# Recognition of a ferredoxin-domain surface by a three-helix minibinder

## The surface beneath the binder

The surface covered by the binder ran across three adjoining pieces of the target: a loop near its N-terminus, the helix that follows, and the strand beside them. The target was a (2Fe-2S) ferredoxin domain-containing protein from *Victivallis*, and the sequence used may be one domain of it. The binder was a minibinder of 93 residues. Every structure and every outcome described here was computed by a structure prediction model, and none was measured in an assay.

Target sequence: MAKPKIVICLGSSCFARGNEENIRVVEAYLAENSYRDEVEVELSGTLCQARCADGPNVIIDGVTYSKVDPGVMLDLLRKTLPPRGN

Starting binder sequence: SPSLQAQDDILIMFDVIIRFLKEGGMSKKLIMNGIKIASEMLHENGFDDDAKEVIKILIEFANAPDTPEEWKKFAKKMEKVEKKVINKMKAMN

The two are predicted to dock like this:
Amino acid sequence: MAKPKIVICLGSSCFARGNEENIRVVEAYLAENSYRDEVEVELSGTLCQARCADGPNVIIDGVTYSKVDPGVMLDLLRKTLPPRGN
Amino acid sequence: SPSLQAQDDILIMFDVIIRFLKEGGMSKKLIMNGIKIASEMLHENGFDDDAKEVIKILIEFANAPDTPEEWKKFAKKMEKVEKKVINKMKAMN
């Protein structure tokens, strides 16, 4: 099966709206739950097909999510990648 | 010449990669992906020599030991490229 894929969008608007912190949340979650080898994480220098005002934008398995703050990021991760040992 | 937004996007990508190289805690795979994307952005925006330099950095990073000391060395290499790009952008604007 293809690995799940998370794209973190670093276009100027998305960066200003906190996607750098979302990268930290993703990387910590994957490490803490032993998903590093099972998930592809990619950075993008674009808005990921989303509107500037809707940032931060993240793509998970081809689905674009908007207004993703660190709490929303963590919720999306828990839904997509169930916690291990919690 | 590239737009002001494209210039900002390039510099943001460099700043994020450099910060992560200095801080540690990120996977090597993520950093390599970021460096590759930075090179692609440079190439797409007419900074071909700088893009080639970043590809060389990517290859060296891929083959380097995975230690904090090496990551800080690569942060400095990326900083040098960013400074050259900033100077070129100033000449355009």

The target loop contributed Leu10, Gly11 and Ser12. The helix contributed a mixed face on which the acidic Glu20 and Glu27 alternated with the basic Arg24 and the greasy Ile23. The strand ran from Glu40 to Ser44, with Val41 and Leu43 as its apolar members.

In the starting design, helix 1 of the binder lay over the loop and the target helix. Asp9, Ile12 and Met13 met the loop, while Arg19, Phe20 and Glu23 met the target helix. The short loop after helix 1 placed Met26 and Ser27 near the target's Glu27. Helix 2 then crossed the strand through Leu30 and Asn33. Each round below introduced one substitution into the incumbent, the best design at that point.

## Helix 1 and the loop that follows it

The first round tested valine 16 to phenylalanine. Val16 sat midway along helix 1 and packed against the target's Leu10. The valine 16 to phenylalanine variant was predicted to bind the target worse, so the starting design remained the incumbent. Phe16 kept the contact with Leu10 and added one with the target's Glu20, but elsewhere binder Asp9 lost its hydrogen bond to the backbone of Ser12, and Met26 exchanged Arg24 and Glu27 for Ile23. The larger ring may have been more than this spot could absorb without disturbing its neighbours.

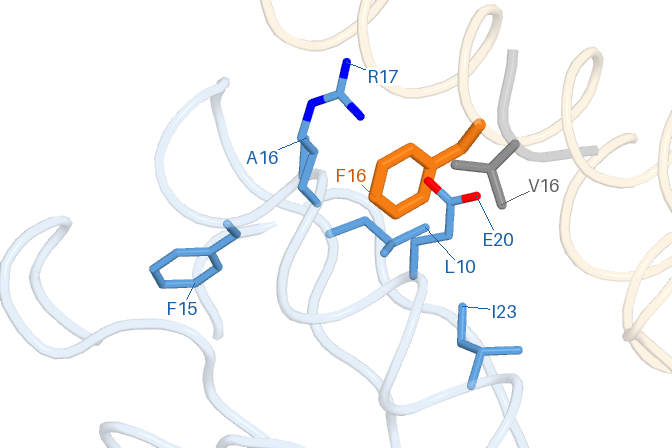
Close-up of valine 16 to phenylalanine, with the old side chain in gray, the new one in orange and target residues including Leu10, Glu20 and Ile23 in blue. Throughout, dashed lines are the polar contacts of just the one model drawn; only those that persist from model to model count as bonds in the text.

The next round took up glutamine 5 to methionine. Gln5, near the start of helix 1, only grazed the target's Ser12. Predicted binding affinity following the substitution turned out unchanged, and the incumbent stayed in place. Met5 grazed the same serine just as lightly. A position with so little contact probably had little influence, whether its side chain was polar or apolar.

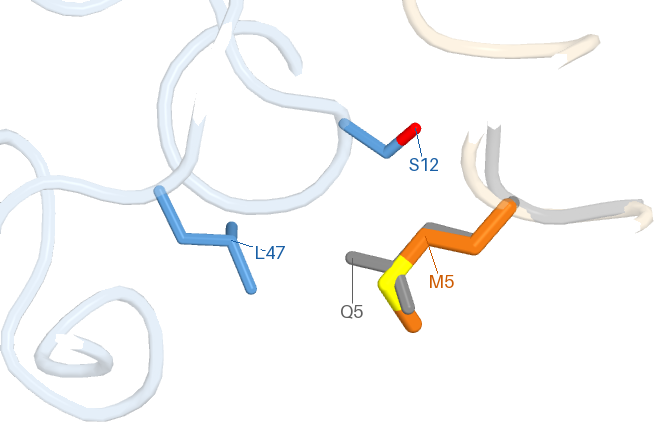
Close-up of glutamine 5 to methionine, with the target's Ser12 and Leu47 drawn.

Serine 27 to tyrosine followed. Ser27, in the loop between helices 1 and 2, hydrogen-bonded to the target's Glu27 through both its backbone and its side chain, and it also lay against Arg36. In terms of binding the target, the substitution presumably made the binder inferior to the incumbent, which was retained. Tyr27 kept the backbone hydrogen bond and the contact with Arg36, and gained a hydrogen bond to the target's Asp37, but the side-chain bond to Glu27 was gone. The small hydroxyl side chain of serine seems to have suited this site better than a bulky aromatic one.

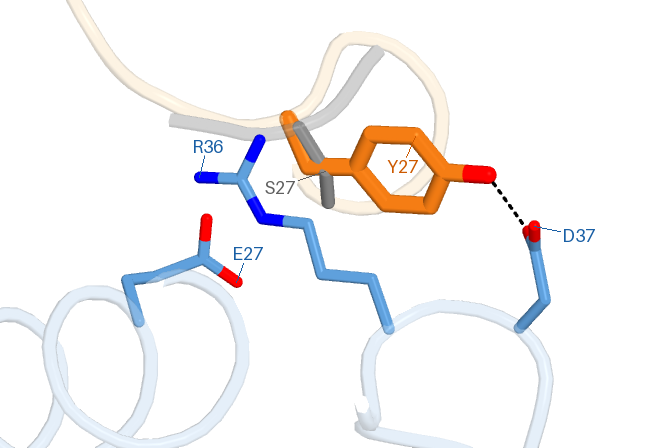
Close-up of serine 27 to tyrosine, with the target's Glu27, Arg36 and Asp37 drawn.

The following round returned to the beginning of helix 1 with aspartate 8 to threonine. Asp8 came only marginally within reach of the target's Ser12. Following the substitution, the modelled binder–target complex showed unchanged binding, and the incumbent was kept. Thr8 had no lasting contact with the target at all. Since the aspartate had contributed so little contact, there was probably not much to lose.

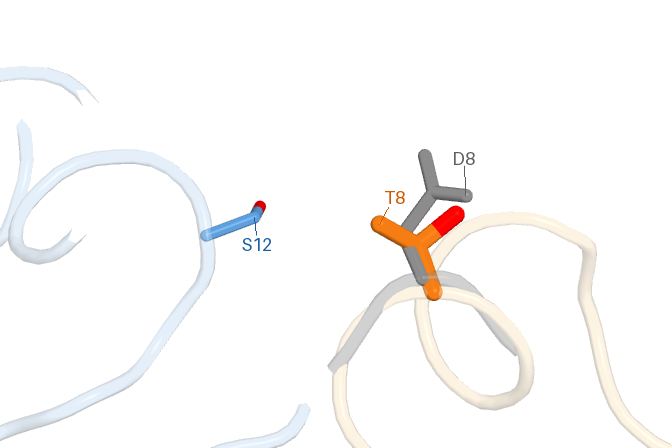
Close-up of aspartate 8 to threonine, with the target's Ser12 drawn.

Methionine 26 to glutamine came next. Met26, in the loop after helix 1, rested on the target's Arg24 and Glu27. What the substitution did to predicted binding was leave it as it was, and the incumbent did not change. Gln26 held its place against Glu27 but gave up Arg24. Both of those target residues are charged, which may be why a polar side chain of similar length was tolerated.

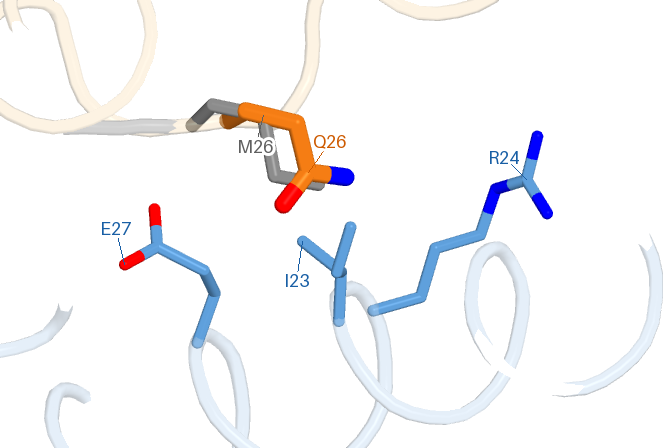
Close-up of methionine 26 to glutamine, with the target's Ile23, Arg24 and Glu27 drawn.

## Helix 2 at the target strand

Attention then moved to helix 2, with glycine 34 to glutamate. Gly34 lay beside the target strand, just close enough to brush Leu43. Where the substitution was made, the binder's predicted affinity slipped by a large margin, and the incumbent stood. The model could not settle on a trustworthy arrangement of the two chains, so no new contacts can be described. A plausible reading is that a long, negatively charged side chain was poorly suited to a close approach beside a strand that carries glutamates of its own.

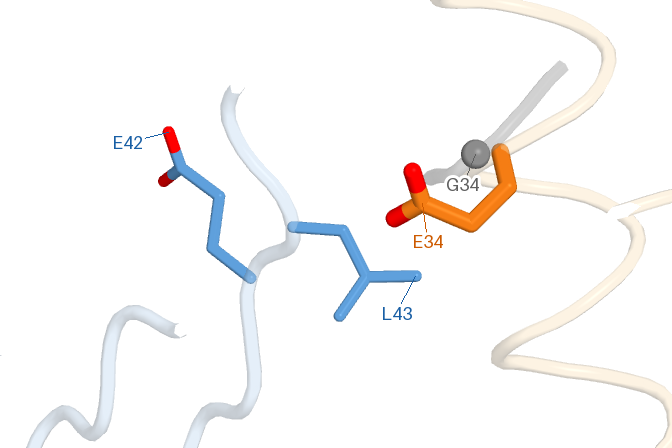
Close-up of glycine 34 to glutamate, with the target's Glu42 and Leu43 drawn.

## Helix 1 over the target helix

Arginine 19 to glutamate reversed a charge on helix 1. Arg19 packed against the target's Glu20 and formed a salt bridge with it, while lying near the like-charged Arg24. The arginine 19 to glutamate variant was predicted to bind the target about as well as the incumbent, which was not replaced. Glu19 simply exchanged partners: it formed a salt bridge with Arg24 and now lay near the like-charged Glu20. With one acid and one base within reach on the target, either sign of charge could probably find an opposite.

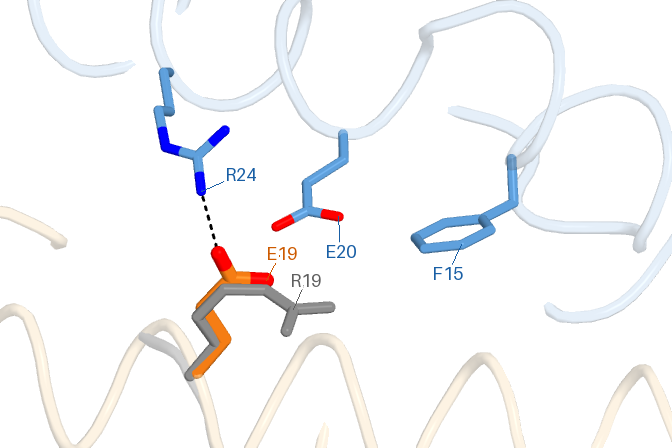
Close-up of arginine 19 to glutamate, with the target's Phe15, Glu20 and Arg24 drawn.

The same position was then changed from arginine 19 to tyrosine, again starting from the arginine of the incumbent. Predicted binding affinity following this substitution turned out lower, and the incumbent was kept. Tyr19 still packed against the target's Glu20 and gained a hydrogen bond to Arg24, but it could form no salt bridge. Binder Glu23 also lost its salt bridge with Arg24, and Met26 moved from Arg24 and Glu27 to Ile23. The loss of charge between two charged target residues is a likely contributor.

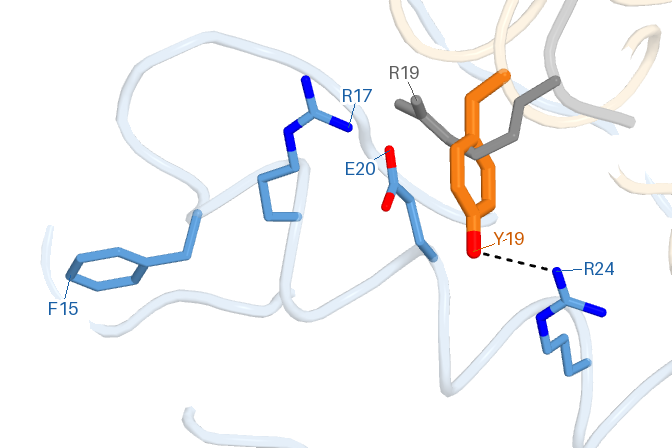
Close-up of arginine 19 to tyrosine, with the target's Phe15, Arg17, Glu20 and Arg24 drawn.

One residue further on, the substitution was phenylalanine 20 to tyrosine. Phe20 packed against three residues of the target helix: Glu20, Ile23 and Arg24. In terms of binding the target, the substitution presumably made the binder far inferior to the incumbent, which remained unchanged. Tyr20 kept only the contact with Glu20. Around it, binder Glu23 lost its salt bridge with Arg24, while Met26 shifted onto Ile23 and Leu43. The added polar hydroxyl probably sat poorly where the phenylalanine had met the apolar Ile23.

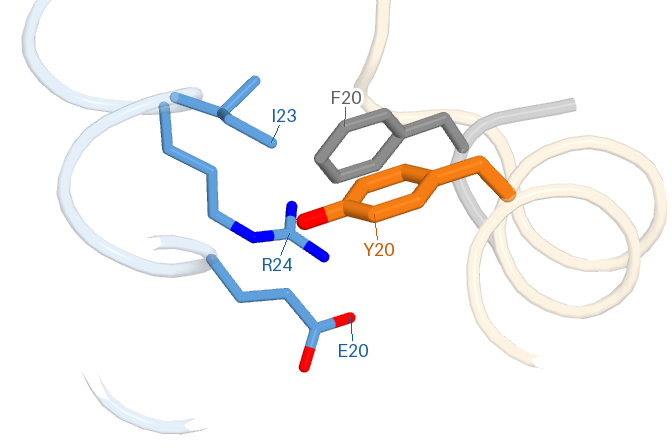
Close-up of phenylalanine 20 to tyrosine, with the target's Glu20, Ile23 and Arg24 drawn.

Phenylalanine 20 to leucine was tried at the same site, where the incumbent's ring still touched Glu20, Ile23 and Arg24. Following the substitution, the binder–target complex showed improved binding in the prediction, and the leucine variant became the new incumbent. Leu20 packed against Ile23 alone, so the contact list, which grew shorter, does not account for the gain. A smaller side chain that remained fully apolar may simply have fitted better against the isoleucine.

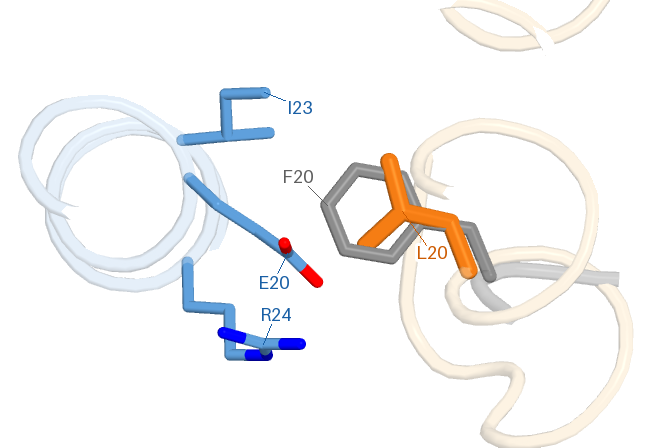
Close-up of phenylalanine 20 to leucine, with the target's Glu20, Ile23 and Arg24 drawn.

## Helix 3 and the first turns of helix 1

With Leu20 in place, aspartate 48 to tyrosine tested helix 3. Asp48 had no lasting contact with the target. What the substitution did to predicted binding was leave it as it was, and the Leu20 design stayed the incumbent. Tyr48 did not reach the target either, which is probably explanation enough.

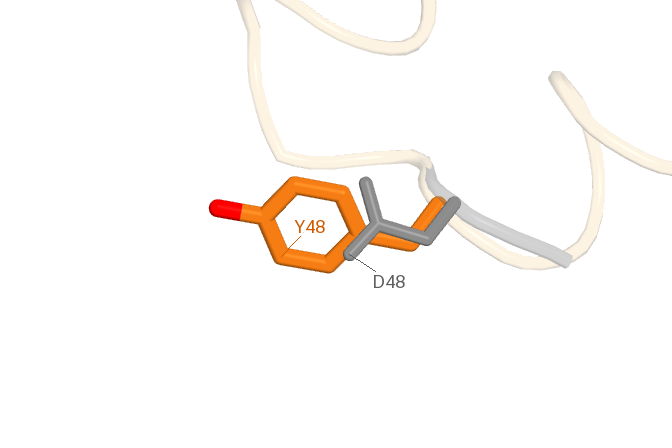
Close-up of aspartate 48 to tyrosine, where no target residue lies close enough to be drawn.

Aspartate 9 to asparagine came next, near the start of helix 1. The side chain of Asp9 hydrogen-bonded to the backbone of the target's Ser12. Where the substitution was made, the binder's predicted affinity was preserved, and the incumbent was retained. Asn9 made the same hydrogen bond and also packed against Gly11. The negative charge was therefore probably not essential here, given a side chain of similar size that could still hydrogen-bond.

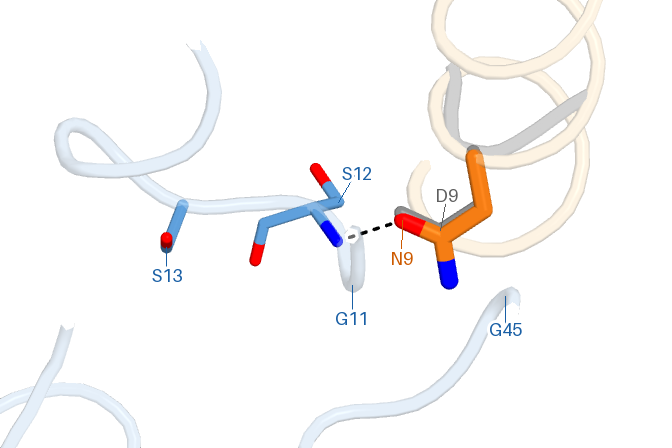
Close-up of aspartate 9 to asparagine, with the target's Gly11, Ser12, Ser13 and Gly45 drawn.

Its neighbour was changed next, from aspartate 8 to glutamine. In the Leu20 design, Asp8 had come to hydrogen-bond with the target's Ser13. The aspartate 8 to glutamine variant was predicted to bind the target about as well as the incumbent, which again stayed. Gln8 made only a fleeting approach to Ser13, while binder Ile12 gained contact with Ser12. The lost hydrogen bond apparently carried little weight in this setting.

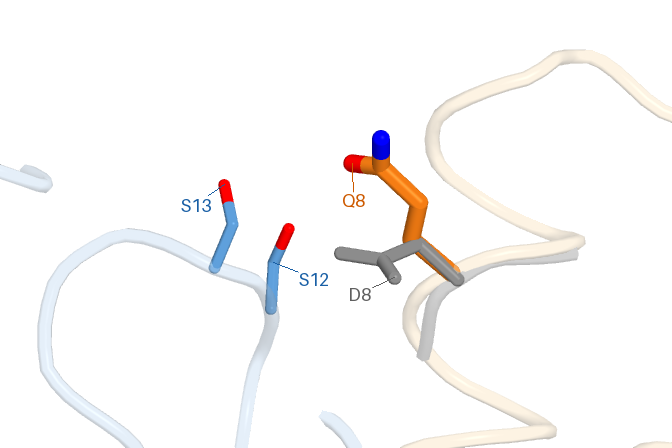
Close-up of aspartate 8 to glutamine, with the target's Ser12 and Ser13 drawn.

## Leucine 30 against the strand

Leucine 30 to serine addressed the side chain with which helix 2 faced the strand. Leu30 packed against the target's Val41 and Leu43, and against Glu27 of the target helix. Predicted binding affinity following the substitution turned out far lower, and the incumbent was kept. Ser30 touched only Val41, packing on it and hydrogen-bonding to its backbone, and the whole binder shifted on the target. Among the wider changes, Arg19 lost its salt bridge with Glu20. A small polar side chain was probably a poor substitute for leucine against two apolar residues.

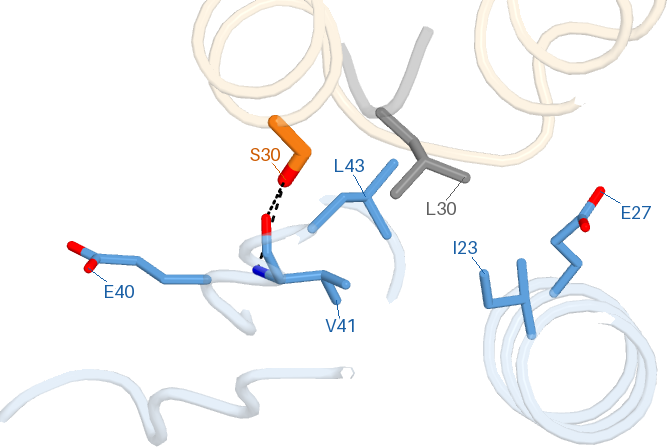
Close-up of leucine 30 to serine, with the target's Ile23, Glu27, Glu40, Val41 and Leu43 drawn.

Leucine 30 to methionine exchanged one apolar side chain for another in the same contacts with Glu27, Val41 and Leu43. In terms of binding the target, it presumably made the binder far inferior to the incumbent, which was retained. Met30 still packed against Val41 and Leu43 and took up Ile23 in place of Glu27, but binder Leu20 lost its contact with Ile23 and Ser27 its contact with Arg36. Those losses seem modest beside so large a predicted drop, and the contacts do not fully explain it.

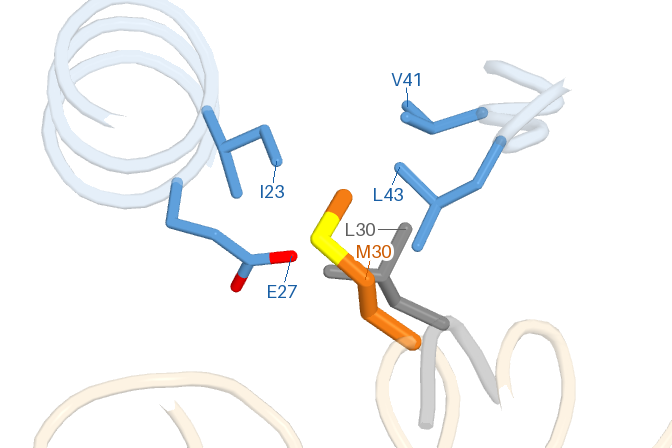
Close-up of leucine 30 to methionine, with the target's Ile23, Glu27, Val41 and Leu43 drawn.

Leucine 30 to phenylalanine placed a ring where leucine had met Glu27, Val41 and Leu43. Following the substitution, the modelled complex showed severely impaired binding, and the incumbent stood. Phe30 touched the same three target residues that Met30 had. This time binder Ser27 lost both of its hydrogen bonds to the target's Glu27, and Met26 lost Arg24. The bulk of the ring may have pushed the neighbouring loop out of place.

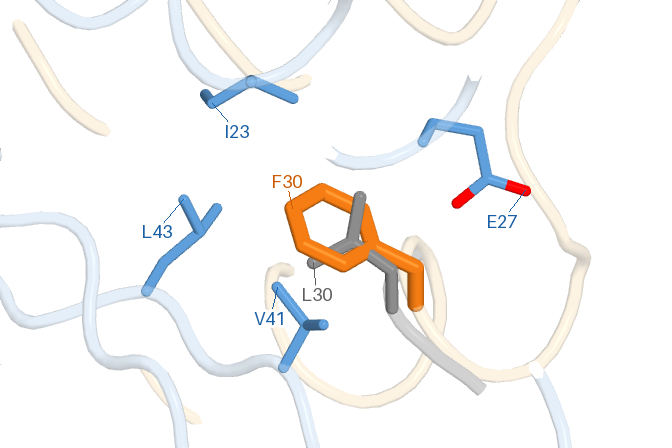
Close-up of leucine 30 to phenylalanine, with the target's Ile23, Glu27, Val41 and Leu43 drawn.

## Helix 1 revisited

Aspartate 9 to histidine returned to the residue whose side chain hydrogen-bonded to the backbone of the target's Ser12. What the substitution did to predicted binding was strengthen it, and the design carrying both Leu20 and His9 became the new incumbent. The side chain of His9 hydrogen-bonded to the backbones of Leu10 and Ser12 and packed against Gly11 and Ser12, while its own backbone hydrogen-bonded to Ser13. Nearby, binder Asp8 formed a salt bridge with the target's Arg17, and Leu20 gained Arg24. Some contacts were lost, among them that of Val16 with Leu10. The larger side chain, still able to hydrogen-bond, probably engaged more of the loop than aspartate had.

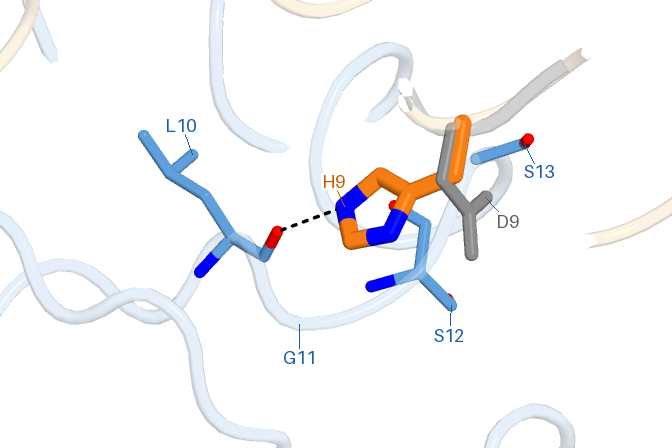
Close-up of aspartate 9 to histidine, with the old binder laid onto the new pose and the target's Leu10, Gly11, Ser12 and Ser13 drawn.

Arginine 19 to histidine was then made in this His9 design. Arg19 still held its salt bridge with the target's Glu20 and still lay near Arg24. Where the substitution was made, the binder's predicted affinity slipped a long way, and the incumbent was kept. His19 packed against Glu20 and hydrogen-bonded to it, but the salt bridge was gone. So were the salt bridge from Asp8 to Arg17, the backbone hydrogen bond from His9 to Ser13, and the contact of Leu20 with Arg24. Histidine is shorter than arginine and less reliably charged, which may have made it a weak replacement.

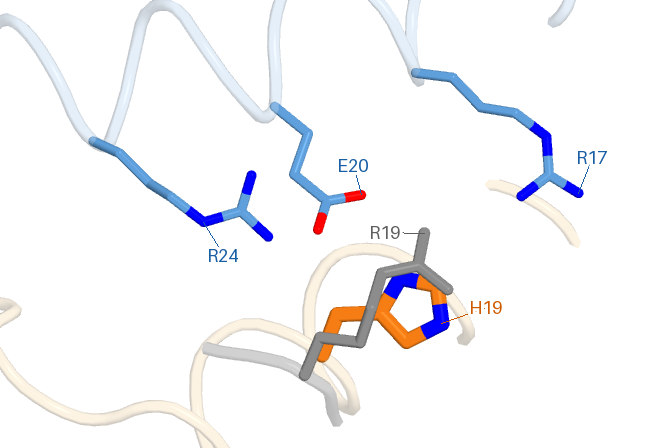
Close-up of arginine 19 to histidine, with the target's Arg17, Glu20 and Arg24 drawn.

## The final design

The series closed with the His9 and Leu20 design as the overall best. It differed from the starting binder at those two positions only, phenylalanine 20 to leucine and aspartate 9 to histidine, and was predicted to bind better than its starting point. The model was confident of its interface, but whether the protein binds in reality is unknown.

Final binder sequence: SPSLQAQDHILIMFDVIIRLLKEGGMSKKLIMNGIKIASEMLHENGFDDDAKEVIKILIEFANAPDTPEEWKKFAKKMEKVEKKVINKMKAMN

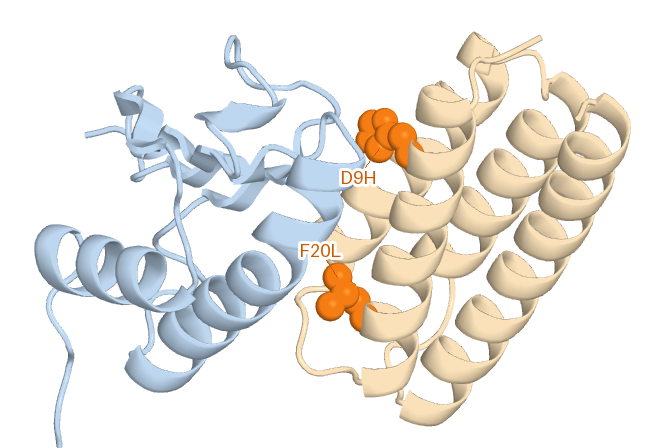
The whole final complex, with the target in pale blue, the binder in pale orange and the side chains that differ from the start as orange spheres.

## What this surface wants from a binder

The predictions favored a binder whose first helix met the target loop with a hydrogen-bonding side chain at position 9. Aspartate and asparagine served about equally there, and histidine, which reached more of the loop, did better. Positions 5 and 8 tolerated change. Asp8, however, gained its salt bridge with the target's Arg17 only once His9 was present, and it was not varied after that.

Against the target helix, position 20 favored a purely apolar side chain. Leucine surpassed phenylalanine, and tyrosine was much poorer than either. Position 19, between the target's Glu20 and Arg24, favored a full charge of either sign over tyrosine or histidine, although glutamate was tested only before Leu20 and His9 were in place. Position 16 favored the smaller valine over phenylalanine.

In the connecting loop, serine at position 27 was preferred to tyrosine, probably for its paired hydrogen bonds to the target's Glu27, while position 26 accepted methionine or glutamine.

The strand was the least forgiving region. Leucine at position 30 was strongly preferred to serine, methionine and phenylalanine, so being apolar was not enough, and the contacts only partly show why. Glycine at position 34 was likewise strongly preferred to glutamate, the only alternative tried there.

For this target, then, the predictions advise against bulk at positions 16 and 27, a polar group at position 20, an uncharged side chain at position 19, and any of the tested replacements at positions 30 and 34. They also suggest that the number of contacts is an unreliable guide, since Leu20 improved the prediction while touching fewer target residues than the phenylalanine it replaced.